# Editing a minibinder against a Myxococcota PilZ domain-containing protein

The starting design is a 91-residue, three-helix binder. Helices 1 and 2 meet the target's loop around Pro34, and helix 1 also reaches target Arg60. Helix 3 lies along the target's strands, where its Glu71, Glu75, Asp78 and Glu85 form salt bridges with target Arg69, Arg71 and Lys54.

Target sequence: MTLGAITIAQGGQGEALAFAGEVLHVVIERAYAPGAPLSITLAREAGALSLSGKTIGSKRREDGRFDVRVRLVSLRREDRATLEALAAVRG

Starting design: SKEERERREYRNAMLYAIFNRIAYLKKKKRKSSKRRKRLIDKIIRIYRKMYRLVRKIRDREDFETIQGIVEELAEEADEIEKLLEKVEEEE

Predicted structure:
């Protein structure tokens, strides 16, 4: 139950797991500095979303990947609505 | 062991990331107003506390406990980052 595959312009790939309160929760193969800016591309059948945010924190998972929380900035109304709709469809 | 490798990898990645973020903030501070300098100092103080905690990771119990505390500090730092962003918009 993921929101989709993501690619990070600063390096890294993974999955978006959840979106709530302007925070995107992702799982990625690397950690990022707290406060570091990230440019995220979220893959969708209807077209990719380009998102910008700042890293809140990175927590290492047992599988070796990182749970990264990203506070989205300058989020467009339509992109917010798209993310909210994707989050609502989770089972 | 796998657990030792996992702790070492997390520790090294986080130390590197936090160190670089602190360096960036110190550079940013030199070009900042008095109001922004105060907020940046608060953020740096939190990141330094995170750095010291991550350095102390030695065994599995420390790893889980320290990771949790670091994530709480990261949330605290993000709240100040948001306030800094508002001040920057005003100035």
């Amino acid at each position: 139950m993921t929101l989709g595959a993501i690619t990070i312009a600063q390096g890294g790939q993974g999955e978006a797991l959840a979106f709530a309160g302007e925070v995107l929760h992702v799982v990625i193969e690397r950690a990022y500095a707290p406060g570091a800016p990230l440019s995220i591309t979220l893959a969708r059948e209807a077209g990719a979303l380009s998102l910008s945010g700042k890293t809140i924190g990175s927590k290492r998972r047992e599988d070796g990947r990182f749970d990264v929380r990203v506070r989205l900035v300058s989020l467009r109304r339509e992109d917010r609505a798209t993310l909210e709709a994707l989050a609502a469809v989770r089972g | 062991s796998k657990e030792e490798r996992e702790r070492r990898e997390y520790r090294n990645a986080m130390l590197y990331a936090i160190f670089n973020r602190i360096a960036y903030l110190k550079k940013k501070k030199r070009k900042s107003s008095k109001r922004r300098k105060r907020l940046i100092d608060k953020i740096i103080r939190i990141y330094r506390k995170m750095y010291r905690l991550v350095r102390k990771i030695r065994d599995r119990e420390d790893f889980e406990t320290i990771q949790g505390i670091v994530e709480e500090l990261a949330e605290e730092a993000d709240e100040i980052e948001k306030l800094l962003e508002k001040v920057e918009e005003e100035e």

All structures and effects on binding here are computed predictions, not measurements. Each step edits the current lead, initially the starting design, and is compared with it.

## Step 1: M50Y + D78E

The pair is predicted to be tolerated, leaving the current lead unchanged. In helix 2, Tyr50 rests against target Pro34, which methionine only grazed. The longer Glu78 preserves the salt bridge to target Arg71, while binder Glu9 loses its bridge to target Arg60.

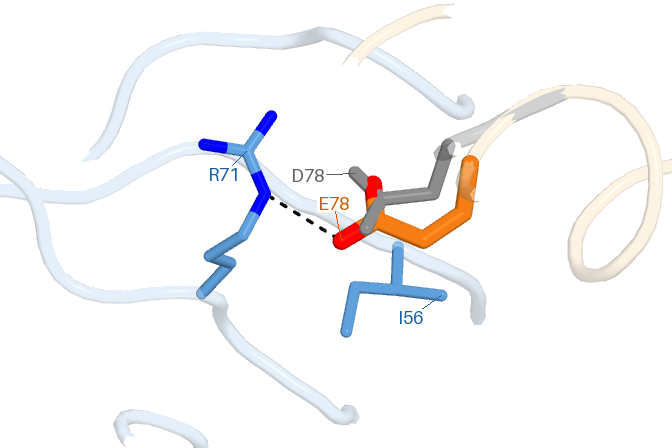
D78E beside target Ile56 and Arg71, with the old side chain gray, the new one orange and target residues blue. The close-ups each come from a single predicted structure, whose polar contacts are dashed; the description keeps to bonds found in a majority of the models.

## Step 2: Y10S + I18L

This variant comes out far behind in the prediction, with no reliable placement on the target. In helix 1, Tyr10 lay against target Arg60 and Ile18 against target Pro34. Losing the ring or reshaping the branched side chain could weaken that packing.

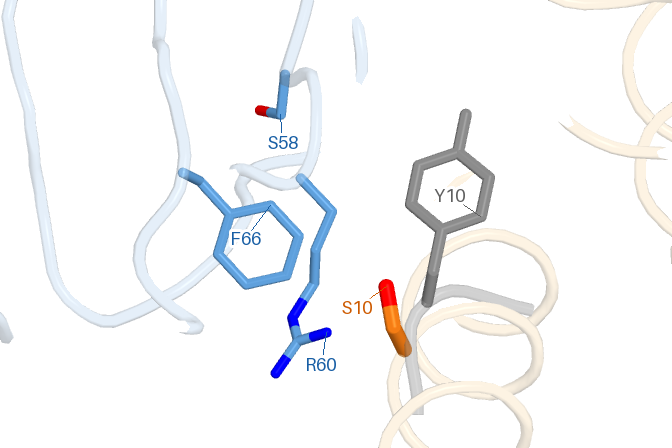
Y10S overlaid on the earlier pose, with target Ser58, Arg60 and Phe66.

## Step 3: E6L + R30K

These edits are expected to help, and both enter the current lead. Binder residue 6 only brushes target Arg60 and Glu62 before and after, and residue 30 makes no lasting contact. Binder Phe63 newly meets target Arg60, but the contacts offer no clear explanation.

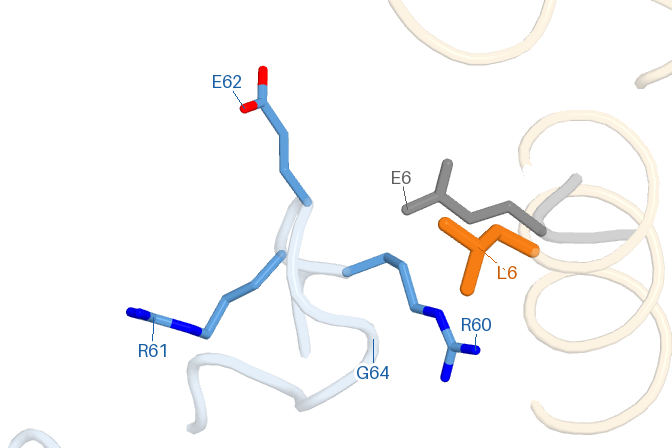
E6L near target Arg60, Arg61, Glu62 and Gly64.

## Step 4: L6F + E71L + D78L + E81Q

The set is predicted to be severely damaging, and the model cannot place it with confidence. Leucines cannot form the bridges that binder Glu71 and Asp78 made to target Arg69 and Arg71. That is a plausible cause, since binder residues 6 and 81 had only marginal contact.

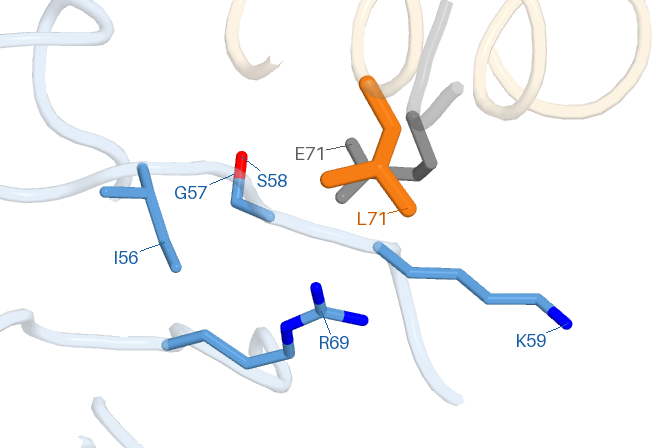
E71L with target Ile56, Gly57, Ser58, Lys59 and Arg69.

## Step 5: Y47E + E71P

The result is computed to be highly unfavorable, with no dependable pose. Glutamate replaces the binder ring that lay on target Pro34. Proline removes the acid paired with target Arg69 and may also distort helix 3.

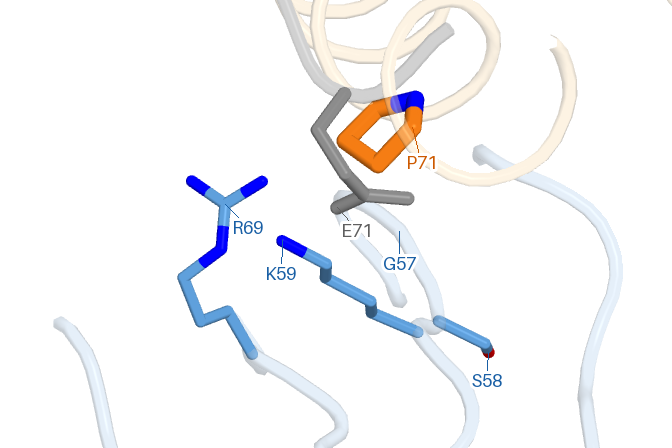
E71P with target Gly57, Ser58, Lys59 and Arg69.

## Step 6: L73I + E81N

The prediction is essentially level, so neither edit is kept. Binder residue 73 stays off the interface, and Asn81 skims target Gly35 and Arg71 as glutamate did, so little appears to be at stake.

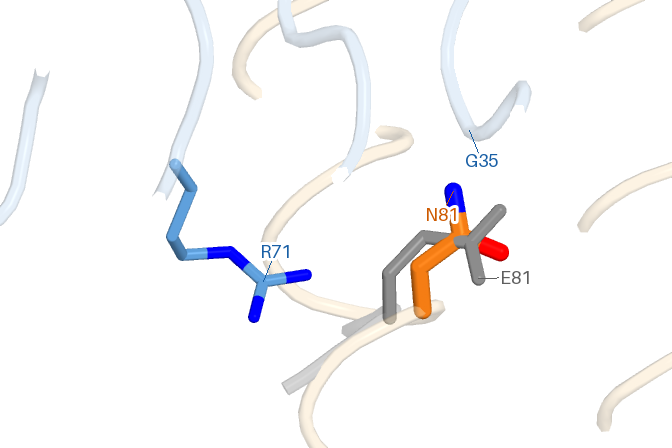
E81N near target Gly35 and Arg71.

## Step 7: E71Y + E75K

Together these are expected to reduce affinity sharply. Binder Tyr71 packs against target Arg69 and hydrogen-bonds to it, while Lys75 lies on target Ile56. Both salt bridges to that arginine are gone, and a neutral hydrogen bond with a positive charge nearby seems a poor substitute.

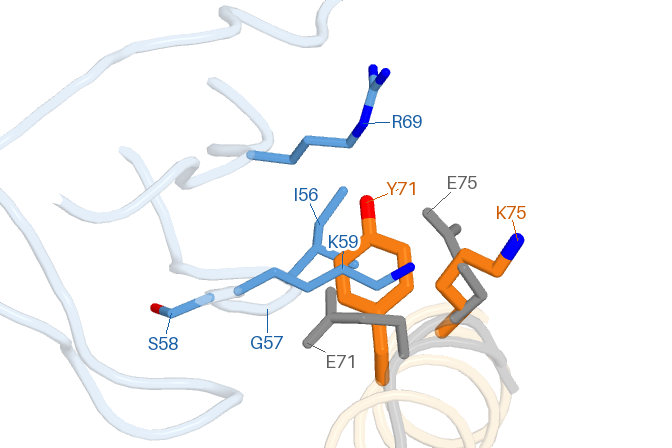
E71Y + E75K with target Ile56, Gly57, Ser58, Lys59 and Arg69.

## Step 8: A74Q + E85R

This pair falls far behind in the prediction and yields no trustworthy pose. Glutamine may crowd the spot where binder Ala74 met target Ile56. Arg85 reverses a charge that paired with target Lys54 and Arg71, possibly adding repulsion.

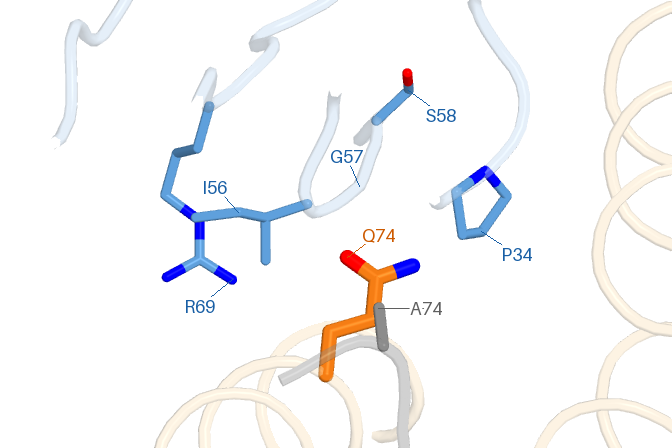
A74Q with target Pro34, Ile56, Gly57, Ser58 and Arg69.

## Step 9: E9G + A74G

The two glycines are predicted to be strongly advantageous, and the variant becomes the current lead. Binder residue 9 gives up its bridge to target Arg60, and residue 74 its packing on target Ile56. The pose shifts, and binder Lys2 pairs with target Glu62. Removing side chains may let the helices settle differently, though neither edit is tested alone.

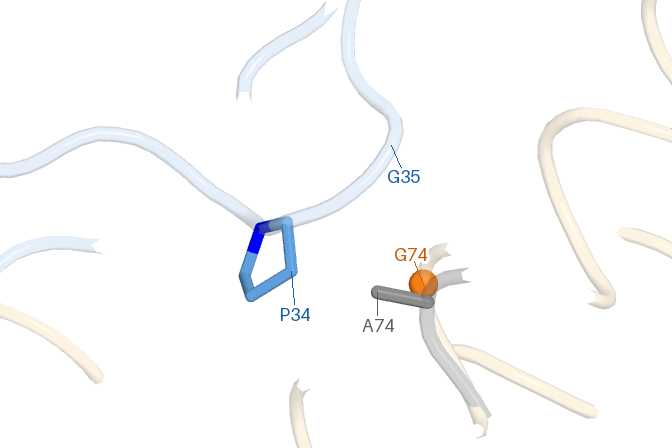
A74G near target Pro34 and Gly35, with the old binder overlaid on the new pose.

## Step 10: R21N + Y47N + A77V + E81N

This combination comes out ahead in the prediction, and all four edits carry forward. Binder Asn21 keeps arginine's contacts with target Ala33 and Ala36 and adds a hydrogen bond to the backbone of target Pro34. Asn47 retains tyrosine's bond to that backbone. Val77, unlike alanine, reaches the proline, and Asn81 settles against target Lys54. Short amides and a small hydrophobe plausibly fit this loop well, although the bridge from binder Lys2 is lost.

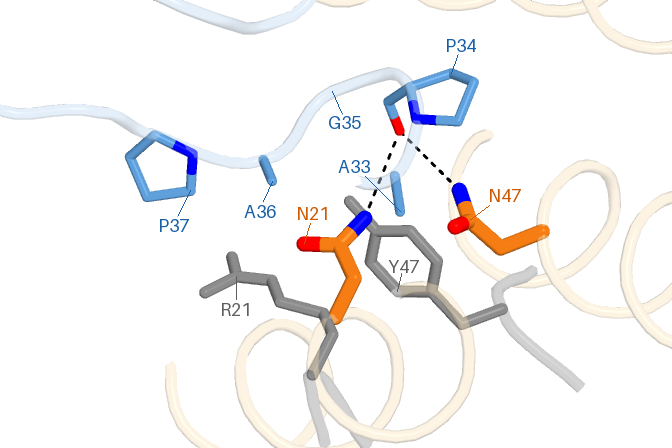
R21N + Y47N with target Ala33, Pro34, Gly35, Ala36 and Pro37.

## Step 11: E71N + G74D

These edits are expected to hurt badly. Binder Asn71 loses glutamate's bridge to target Arg69 and its hydrogen bond to the backbone of target Ser58. Asp74 presses on target Ile56 and Gly57, perhaps forcing a charge into a tight, nonpolar spot.

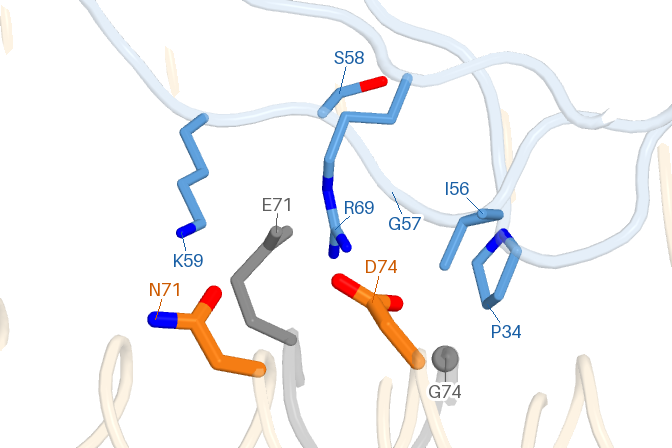
G74D + E71N with target Pro34, Ile56, Gly57, Ser58, Lys59 and Arg69.

## Step 12: Q67N + E75K

The prediction puts this variant far behind. Binder Gln67 lay on target Lys59 and bonded to the backbone of target Arg60, but the shorter asparagine does neither. Lys75 forfeits the bridge to target Arg69, and binder Glu71 loses contacts too, suggesting that this stretch of helix 3 loosens.

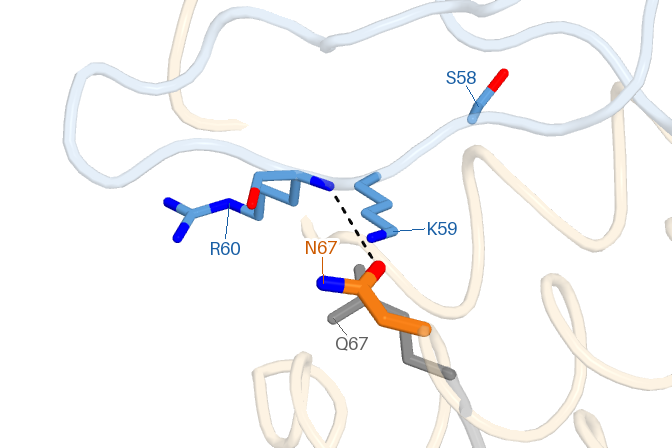
Q67N with target Ser58, Lys59 and Arg60.

## Step 13: L6Q + V70A + N81S + E85H

All four together are predicted to be tolerated, and the current lead stays. Binder Gln6 trades packing on target Arg60 and Glu62 for polar contacts with both, while the smaller Ala70 and Ser81 touch little. His85 drops both salt bridges but meets target Val73 and hydrogen-bonds to target Ser74, which may compensate.

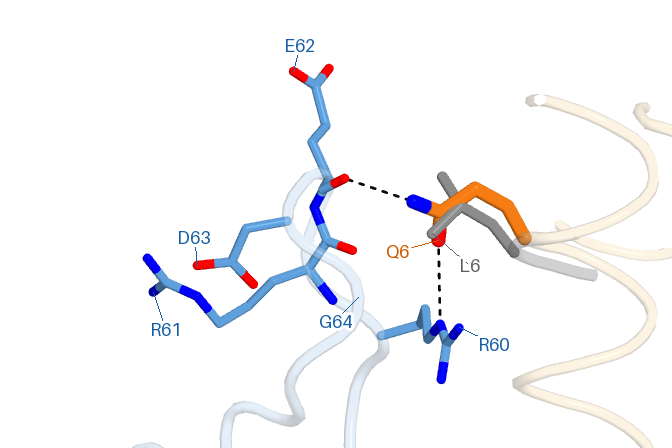
L6Q with target Arg60, Arg61, Glu62, Asp63 and Gly64.

## Step 14: R5L + L6M

Predicted binding hardly changes, and the edits are not retained. Binder residue 5 still only grazes target Arg60. Met6 loses leucine's contacts with target Arg60 and Glu62, suggesting that this end of helix 1 contributes little.

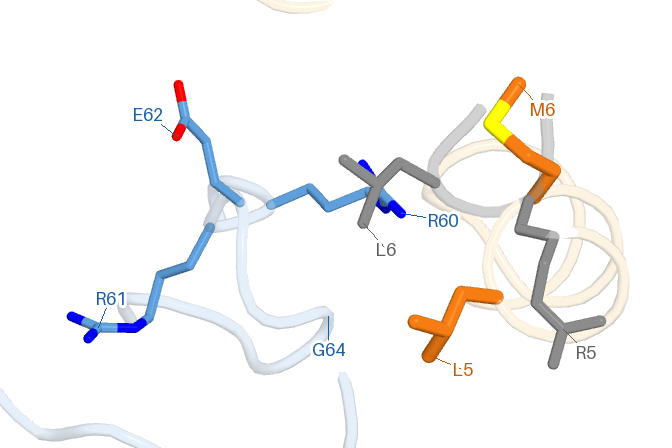
L6M + R5L near target Arg60, Arg61, Glu62 and Gly64.

## Step 15: N21K + E71Q

The pair is computed to be very unfavorable, leaving the pose uncertain. Binder Lys21 replaces the amide bonded to the backbone of target Pro34, and Gln71 keeps glutamate's shape without its charge. Earlier leads accommodated a long, positive arginine at binder position 21, so losing the bridge to target Arg69 is the likelier cause.

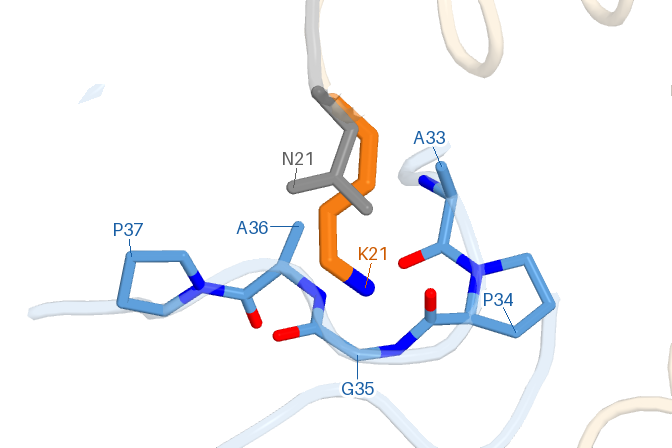
N21K overlaid on the earlier pose, with target Ala33, Pro34, Gly35, Ala36 and Pro37.

## Step 16: E75L + E85F

This variant draws level in the prediction and does not replace the current lead. Binder Leu75 gives up its bridge to target Arg69, and Phe85 exchanges bridges to target Lys54 and Arg71 for packing on target Val73. These two acids appear dispensable here, with binder Glu71 and Asp78 still present.

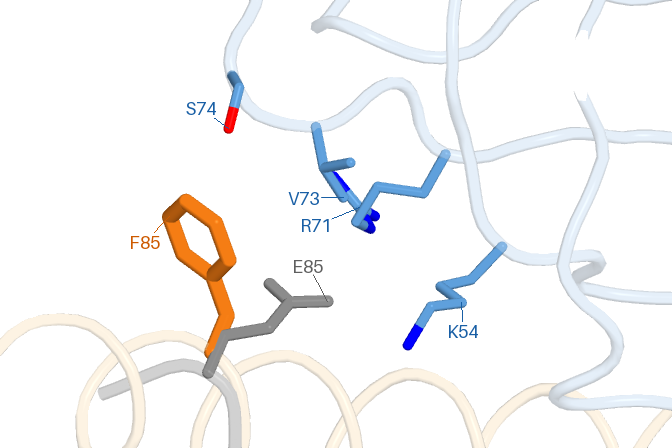
E85F with target Lys54, Arg71, Val73 and Ser74.

## What the predictions favor

The best design comes from step 10 and is far ahead of the start in the prediction, with a confidently modelled interface. It carries E6L + E9G + R21N + R30K + Y47N + A74G + A77V + E81N.

Final design: SKEERLRRGYRNAMLYAIFNNIAYLKKKKKKSSKRRKRLIDKIIRINRKMYRLVRKIRDREDFETIQGIVEELGEEVDEINKLLEKVEEEE

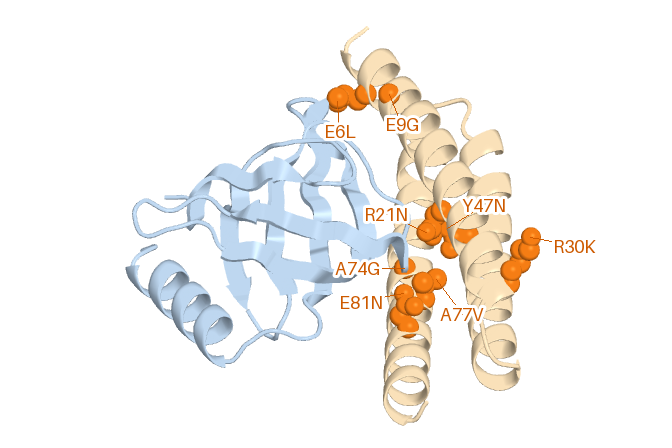
The final complex, with the target pale blue, the binder pale orange and side chains that differ from the start as orange spheres.

Every step combines edits, so preferences at single positions are inferences. The clearest is for glutamate at binder position 71, facing target Arg69: every variant replacing it is predicted to be much worse. The better designs also keep an acid at 78 for target Arg71, Gln67 reaching the backbone of target Arg60, and Tyr10 against that arginine.

Around target Pro34, the predictions favor asparagines at binder positions 21 and 47 for backbone hydrogen bonds, with nonpolar packing from Ile18, Met50 and Val77. They also favor glycines at 9 and 74 together. Binder positions 5, 6 and 81 accept several side chains.

The changes to avoid are larger polar residues at binder position 74 and positive charges at 75 or 85, where they face a basic surface. Neutral replacements for those two acids can be tolerated.